Student: The target is a Coprobacillaceae protein containing a HicB-like antitoxin domain, and our sequence may cover just one domain. Its site combines helices, loops and a little strand, with hydrophobic side chains beside acidic ones.

The target sequence is: MALPRKLIYPAVFSYDDGICVYFPDVDGCYSQADSTEEAFYMAKDALELVLEDYIFNMFEDAPKPSQIKDIKVESNQCVALIEVDVDKLIKRNSSKTINKTLTLPSWLNELGIKNKLNFSKILQDGIKKELGI

The binder is an antibody Fv, which starts as: VH: EVQLLESGPELVRLGASVKVSCKASGYSLTDGRQYWVKQSHGKSLEWIGYINSLIDLVSYNQKFKGKATLTVDKSSSTAFMHLNSLTSEDSAVYYCARLINGGITGGGQMYWGQGTSVTVSS VL: DIVMTQAAPSVPVTPGESVSISCRSSKSVVDSRGRTYLYWFLQRPGQSPQLLIYRASNRASGVPDRFSGSGSGTAFTLRISKVEAEDVGVYYCMQGLQSPMTFGGGTKLDVK

The two are predicted to dock like this:
């Protein structure tokens, strides 16, 4: 069994009137929170979004992470490692909803609207039924 | 030290297939993207596609869908490009390449194979 | 596809002089975070391409200071100051924002 693929980046937590988190290695990756627990999860979510963009959408690979020992902090700051599970990002990306433009006879469309049908769910169920899944 | 070593020149017949290899050393193929580029004689470079072994994704330039197939053998650290149904328009030099992002402090670095000449004859 | 245009197919230059090579894209090559995915390559005769400039203005590792890139949006320039005889070759711009990645047609630097 292959080991789970993990990406690990150092984050700087700044304690002031609240908690600001940034990633020295990942440009534009910031979060803010009112407690350490919230700051940790907000930082993880922010990192996941930026890494997802690098992994799926960008020409360049994700930046190489720094080592904790090389990161300078002020007295109101500390460093923590934030881990991102690549397999989670792959599953999330493959499950993204897309828009599909379709046509219906007007009488069916009007009936669907009148009865408040969820067209997206009906389409998904129909596709699954046709494929036996 | 990072190196990409491609297989040697190929002389092949119309309608045949060819498989070009690109052996990587000094880095892991599983950490990112391996690119392939075509250069016809006296012409510009054309992107063929890439394979991203981190997520097992292959992306092709639409021009090369059906023509090229990109694979990786992780155990031998070798990337492969298979070209089928060869025509004279497939005669070119083929490069493999990798762009490594060193982050804000490390800068960008790109490594190229030496190129593989493919000549399609009748 | 984003079309990359290098209007000059060749530029003659005398060693010691400076030269600029232009590149235009048919669409912006800037991403939503403001990063510009414009790259410059040199292909010396008989050699593989070599990255010179990444993200419009950053020199790749080992590239001399006489090479510099500038521009934004859709218009870009590679400047070579104090050209040396070994700078002979074909210079390509490339966009890396949108698949498929695309190269310009190249500009040959003809060093006397």

How does it sit on the target?

Tutor: All structures and outcomes here are computed, and none is confirmed by experiment. Numbering is sequential along each chain; binder residues are marked heavy or light, and all others are the target's. Heavy R33 hydrogen-bonds to the target backbone around Y54 to D61, side chains from both chains surround F59, and heavy L54 and heavy I55 rest against a hydrophobic patch. Each variant is made from the best design so far, the current lead, and compared with it.

Student: What does heavy R33F + light R35S do?

Tutor: It is predicted to be harmful. Heavy R33 in CDR-H1 donates hydrogen bonds to the target backbone, which a phenylalanine side chain cannot do, and light R35 in CDR-L1 bonds to target Y54, perhaps beyond serine's reach. The variant has no reliable pose, and neither swap can be singled out.

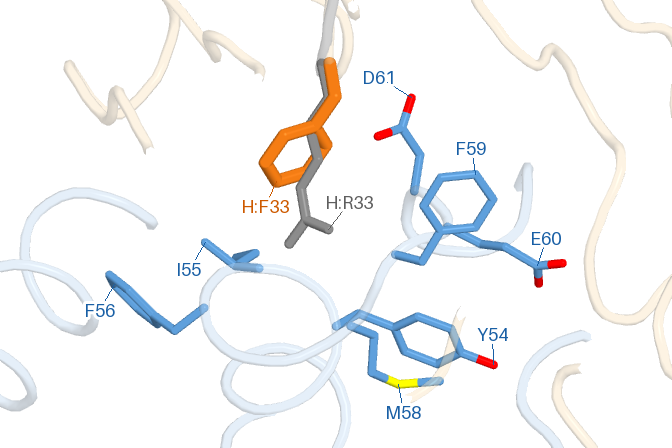
Heavy R33F is laid onto the earlier pose near target Y54, I55 and F59, with the old side chain gray, the new one orange and target residues blue. Here and below, any dashes link polar atoms that lie close in one sampled model; only those that persist from model to model count as bonds in the text.

Student: And heavy N101T + light Y39G?

Tutor: This pair is expected to reduce affinity. In the current lead, heavy N101 in CDR-H3 lies along target A62 to K64, while light Y39 in CDR-L1 touches F59 and hydrogen-bonds to E60. Glycine removes that ring and threonine adds a branch near the backbone. Either might matter, but the new arrangement is uncertain.

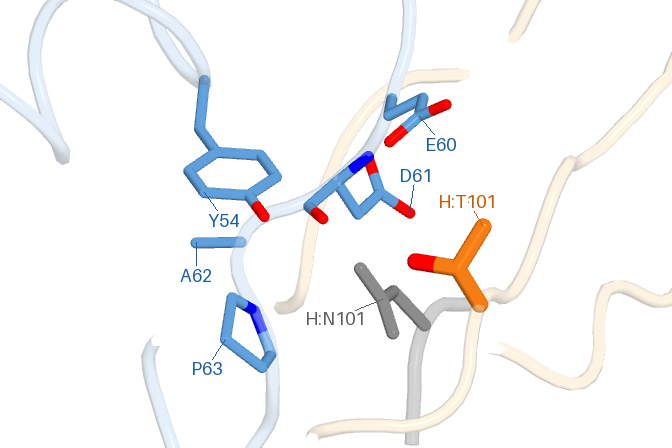
Heavy N101T is shown near target D61, A62 and P63.

Student: What about heavy Y35D + heavy N101L + light Y37D?

Tutor: Together they are predicted to diminish binding. Heavy Y35 in CDR-H1 and light Y37 in CDR-L1 cover target F59 and M58, respectively. Aspartates plausibly suit neither these greasy residues nor their acidic neighbours, though heavy N101L may contribute and no dependable complex emerges.

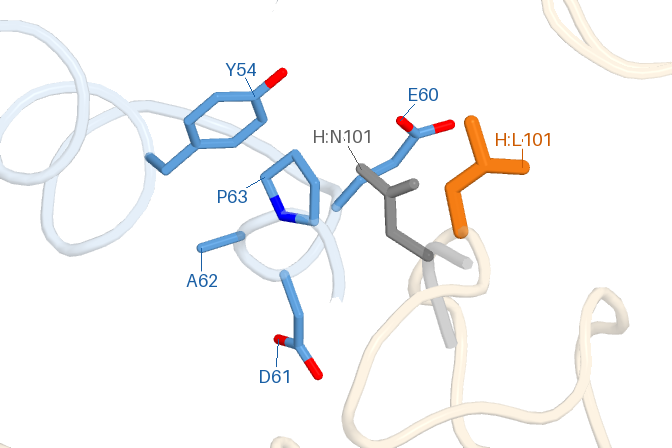
Heavy N101L is laid onto the earlier pose beside target A62 and P63.

Student: How does heavy G102A + light Y37G fare?

Tutor: It is predicted to be harmless, with no real gain, so the current lead stays. Heavy position 102 in CDR-H3 only grazes target K64 either way. Light G37 gives up the contact with M58, and heavy L54 stops leaning on R5, suggesting that these contacts are dispensable here.

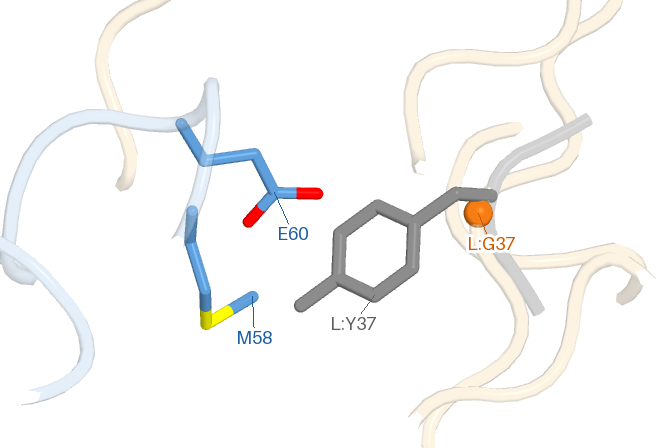
Light Y37G is shown with target M58 and E60.

Student: What happens with heavy T30S + light G96A?

Tutor: The pair is predicted to boost binding and becomes the current lead. Light G96 in CDR-L3 hardly reaches target F59, whereas alanine sits against it. Heavy position 30 in CDR-H1 makes no lasting contact before or after, and heavy R33 rearranges its backbone bonds. A methyl group filling a gap is a plausible explanation, but neither swap is tested alone.

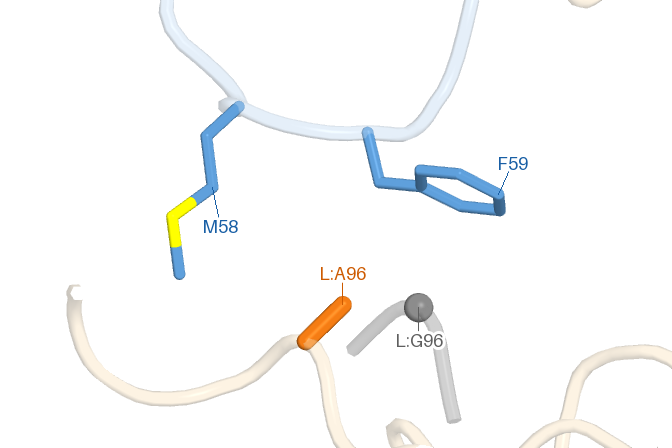
Light G96A is shown beside target M58 and F59.

Student: With those carried forward, what does heavy Y50K do?

Tutor: That swap is expected to reduce affinity. The tyrosine in CDR-H2 rests against target M58, while lysine finds no stable partner. Heavy R33 also loses its packing on M58, and heavy Y35 its bond there. A broad ring probably supports this hydrophobic stretch better than a flexible, charged chain.

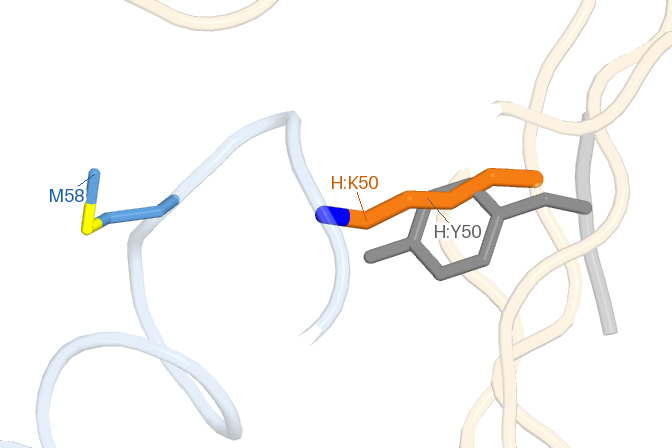
Heavy Y50K is shown with target M58.

Student: And heavy D56W?

Tutor: It is predicted to be harmful. This CDR-H2 aspartate forms a salt bridge with target R5, whereas tryptophan merely brushes R5, D87 and I90. The added bulk apparently fails to repay the lost charge pair.

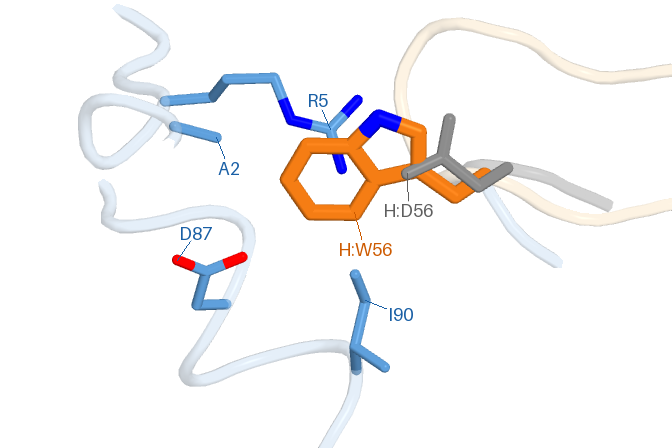
Heavy D56W is shown among target R5, D87 and I90.

Student: What comes of heavy L54E + heavy L99F + heavy N101F?

Tutor: They are predicted to diminish binding sharply. Heavy L54 in CDR-H2 nestles against target I55 and V86, heavy L99 in CDR-H3 meets F59 and E60, and heavy N101 bonds to the D61 backbone. Buried charge or crowding by the rings could be responsible, but the variant cannot be placed reliably.

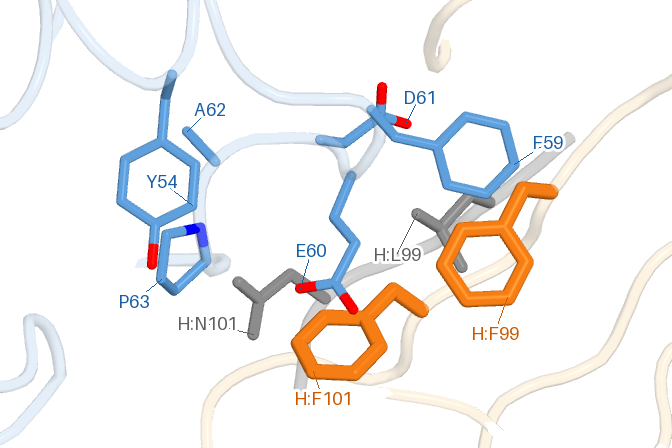
Heavy N101F + heavy L99F is shown along target F59 to P63.

Student: What about heavy L54K alone?

Tutor: By itself it is expected to reduce affinity greatly. Leucine's contact with target I55 and V86 gives way to an uncertain pose. I infer that this patch tolerates charge poorly, which also fits the glutamate variant.

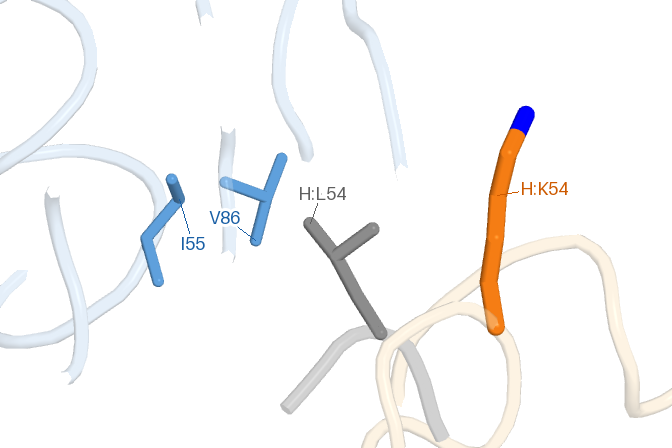
Heavy L54K is shown with target I55 and V86.

Student: How about light M94I?

Tutor: This swap is predicted to be harmful. Methionine in CDR-L3 reaches target F59, and isoleucine does not hold that contact. Light D31 also ends up near the like-charged target D53. Both side chains are hydrophobic, so length and shape probably make the difference.

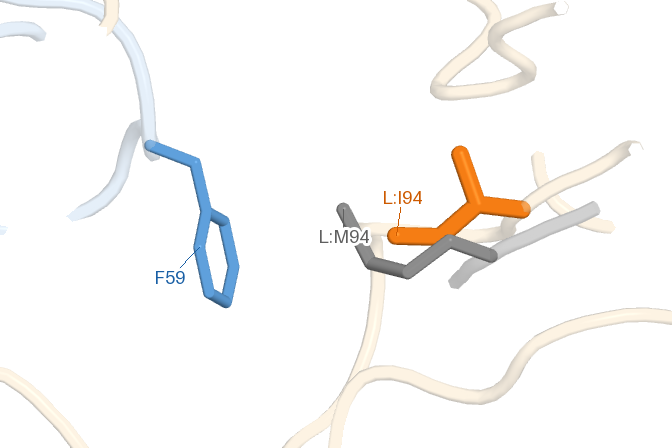
Light M94I is shown with target F59.

Student: And heavy Y35S + heavy N52T?

Tutor: The combination is predicted to be very harmful. Heavy Y35 presses on target F59 and bonds to the backbone of M58 and F59, while heavy N52 in CDR-H2 bonds to the I55 backbone. The replacements remain polar but may be too short. With no trustworthy pose, that remains a guess.

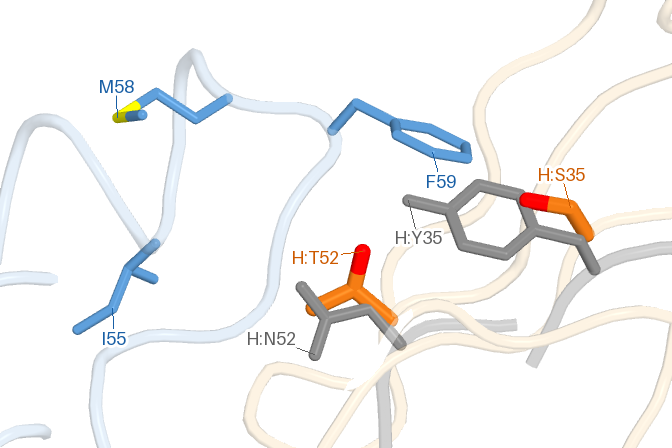
Heavy Y35S + heavy N52T is shown near target I55, M58 and F59.

Student: What does heavy R33G + heavy S53P + light R35K do?

Tutor: It is predicted to diminish binding. Glycine removes the arginine side chain that grips the target backbone, proline constrains CDR-H2 near R5, and lysine keeps the charge but alters the group that pairs with D53. The pose is unresolved, as is each swap's share.

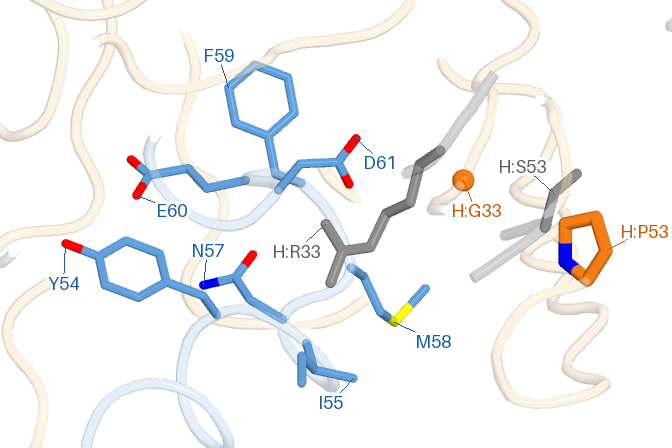
Heavy R33G + heavy S53P is shown near target Y54, I55, N57 and E60.

Student: What about light Y39N?

Tutor: Asparagine here is expected to reduce affinity. Tyrosine both touches target F59 and hydrogen-bonds to E60. A shorter side chain probably cannot span that distance, although the variant's contacts are too uncertain to read.

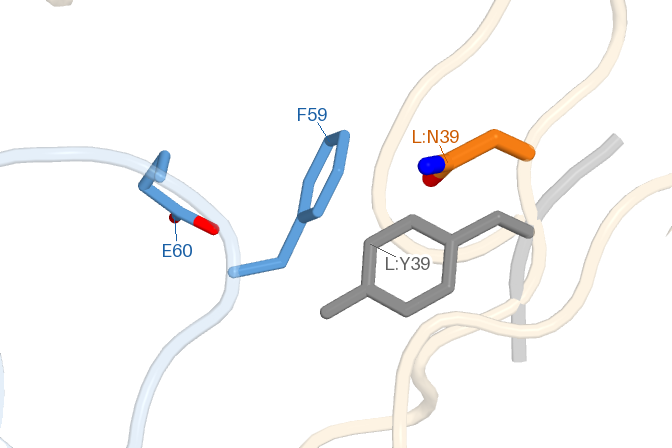
Light Y39N is shown beside target F59 and E60.

Student: And heavy G108I?

Tutor: It is predicted to be helpful and joins the current lead. Neither residue at this CDR-H3 position keeps in touch with the target, so the contacts do not explain the gain.

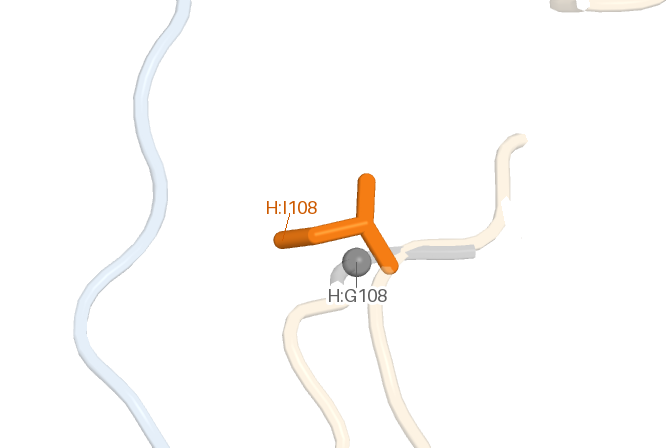
Heavy G108I is shown with no target residue close enough to draw.

Student: How does heavy Y35L + light R35N + light Y39L fare?

Tutor: This variant is predicted to diminish binding. Both leucines still meet target F59, but heavy L35 cannot make tyrosine's bond to the M58 backbone, and light N35 loses the salt bridge with D53. Framework residue heavy W47 also loses contact with F59. Hydrophobic contact alone seems insufficient, though the swaps cannot be separated.

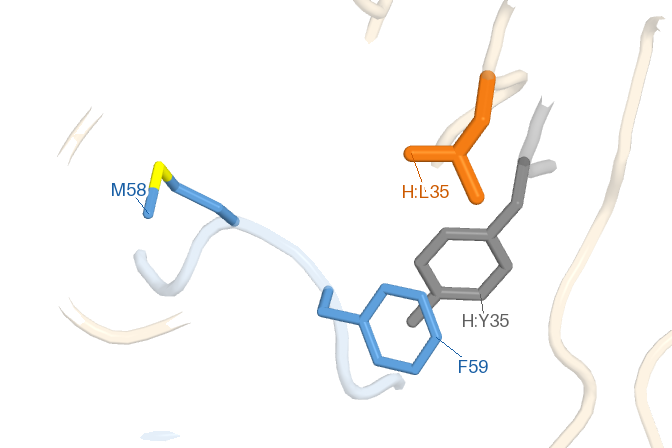
Heavy Y35L is shown with target M58 and F59.

Student: What happens with heavy I104P + light Y39R + light Q98E?

Tutor: These swaps are expected to enhance affinity, and all enter the current lead. Heavy position 104 in CDR-H3 shifts from target P24 and D25 to D25 and D27. Light R39 trades packing against F59 for a hydrogen bond to its backbone, and light position 98 in CDR-L3 skims F59 instead of M58. Elsewhere, heavy Y50 gains contact with F59 and light Y37 with M58. A long, positive donor may suit this acidic loop, and proline may steady CDR-H3, but the credit belongs to the set.

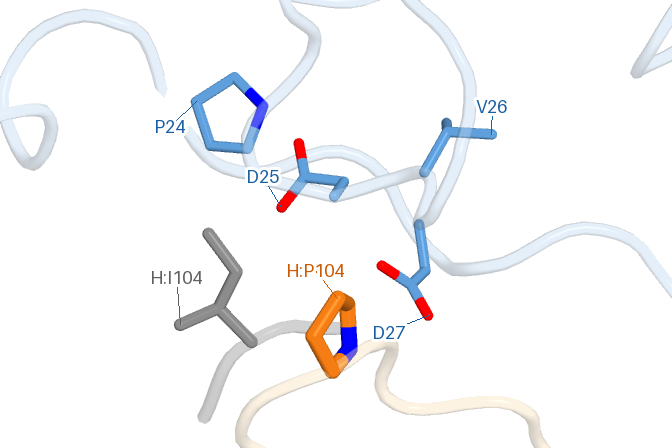
Heavy I104P is shown near target P24 to D27, with the old binder laid onto the new pose.

Student: And heavy R33Y?

Tutor: It is predicted to diminish binding severely. Arginine bonds to the backbone of target Y54, I55, M58 and E60 and forms a salt bridge with D61. Tyrosine packs against I55 and F59 and keeps the I55 bond and the main-chain link to D61, but loses the rest. A lone hydroxyl seemingly cannot replace a charged group that donates bonds in several directions.

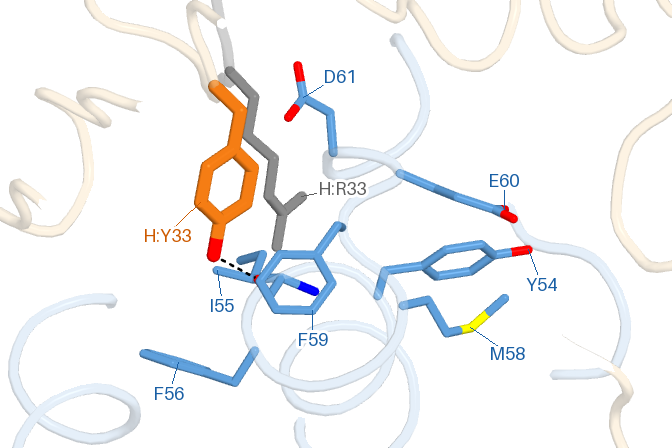
Heavy R33Y is shown among target Y54, I55, F59 and D61.

Student: Which design comes out best overall?

Tutor: The current lead, carrying heavy T30S + heavy I104P + heavy G108I + light Y39R + light G96A + light Q98E. These swaps are expected to enhance affinity greatly over the start, with moderate confidence in the modelled interface.

Its sequence is: VH: EVQLLESGPELVRLGASVKVSCKASGYSLSDGRQYWVKQSHGKSLEWIGYINSLIDLVSYNQKFKGKATLTVDKSSSTAFMHLNSLTSEDSAVYYCARLINGGPTGGIQMYWGQGTSVTVSS VL: DIVMTQAAPSVPVTPGESVSISCRSSKSVVDSRGRTYLRWFLQRPGQSPQLLIYRASNRASGVPDRFSGSGSGTAFTLRISKVEAEDVGVYYCMQALESPMTFGGGTKLDVK

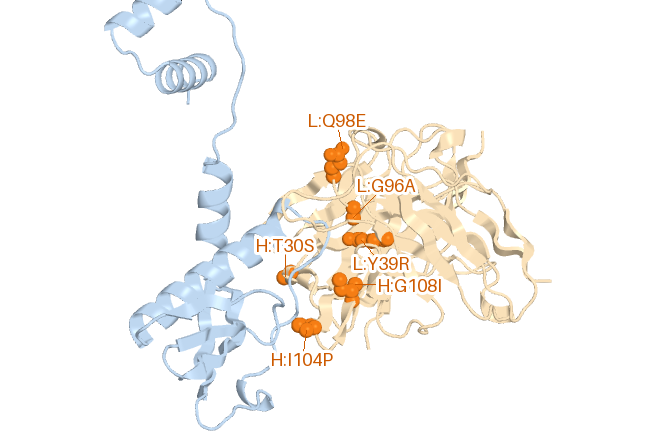
The whole final complex is shown with the target pale blue, the binder pale orange and side chains that differ from the start as orange spheres.

Student: So what does this target want from a binder?

Tutor: The predictions favor arginine at heavy 33, bonding to the backbone from target Y54 to D61, and hydrophobic residues at heavy 54 and heavy 55 against the patch around target I55 and V86. They favor enclosing F59 with heavy W47, heavy Y50, light A96 and light M101, while long donors, heavy Y35 and light R39, reach its backbone and heavy N101 follows the adjoining loop. Around that core they favor complementary charges: heavy D56 with target R5, heavy R98 with D61, light R35 with D53 and light R55 with E60.

They argue against an aromatic at heavy 33, charge at heavy 54, lysine at heavy 50, tryptophan at heavy 56, and shorter side chains at light 39 or light 94. Replacing heavy Y35 also looks unfavorable, though that evidence comes only from combined swaps.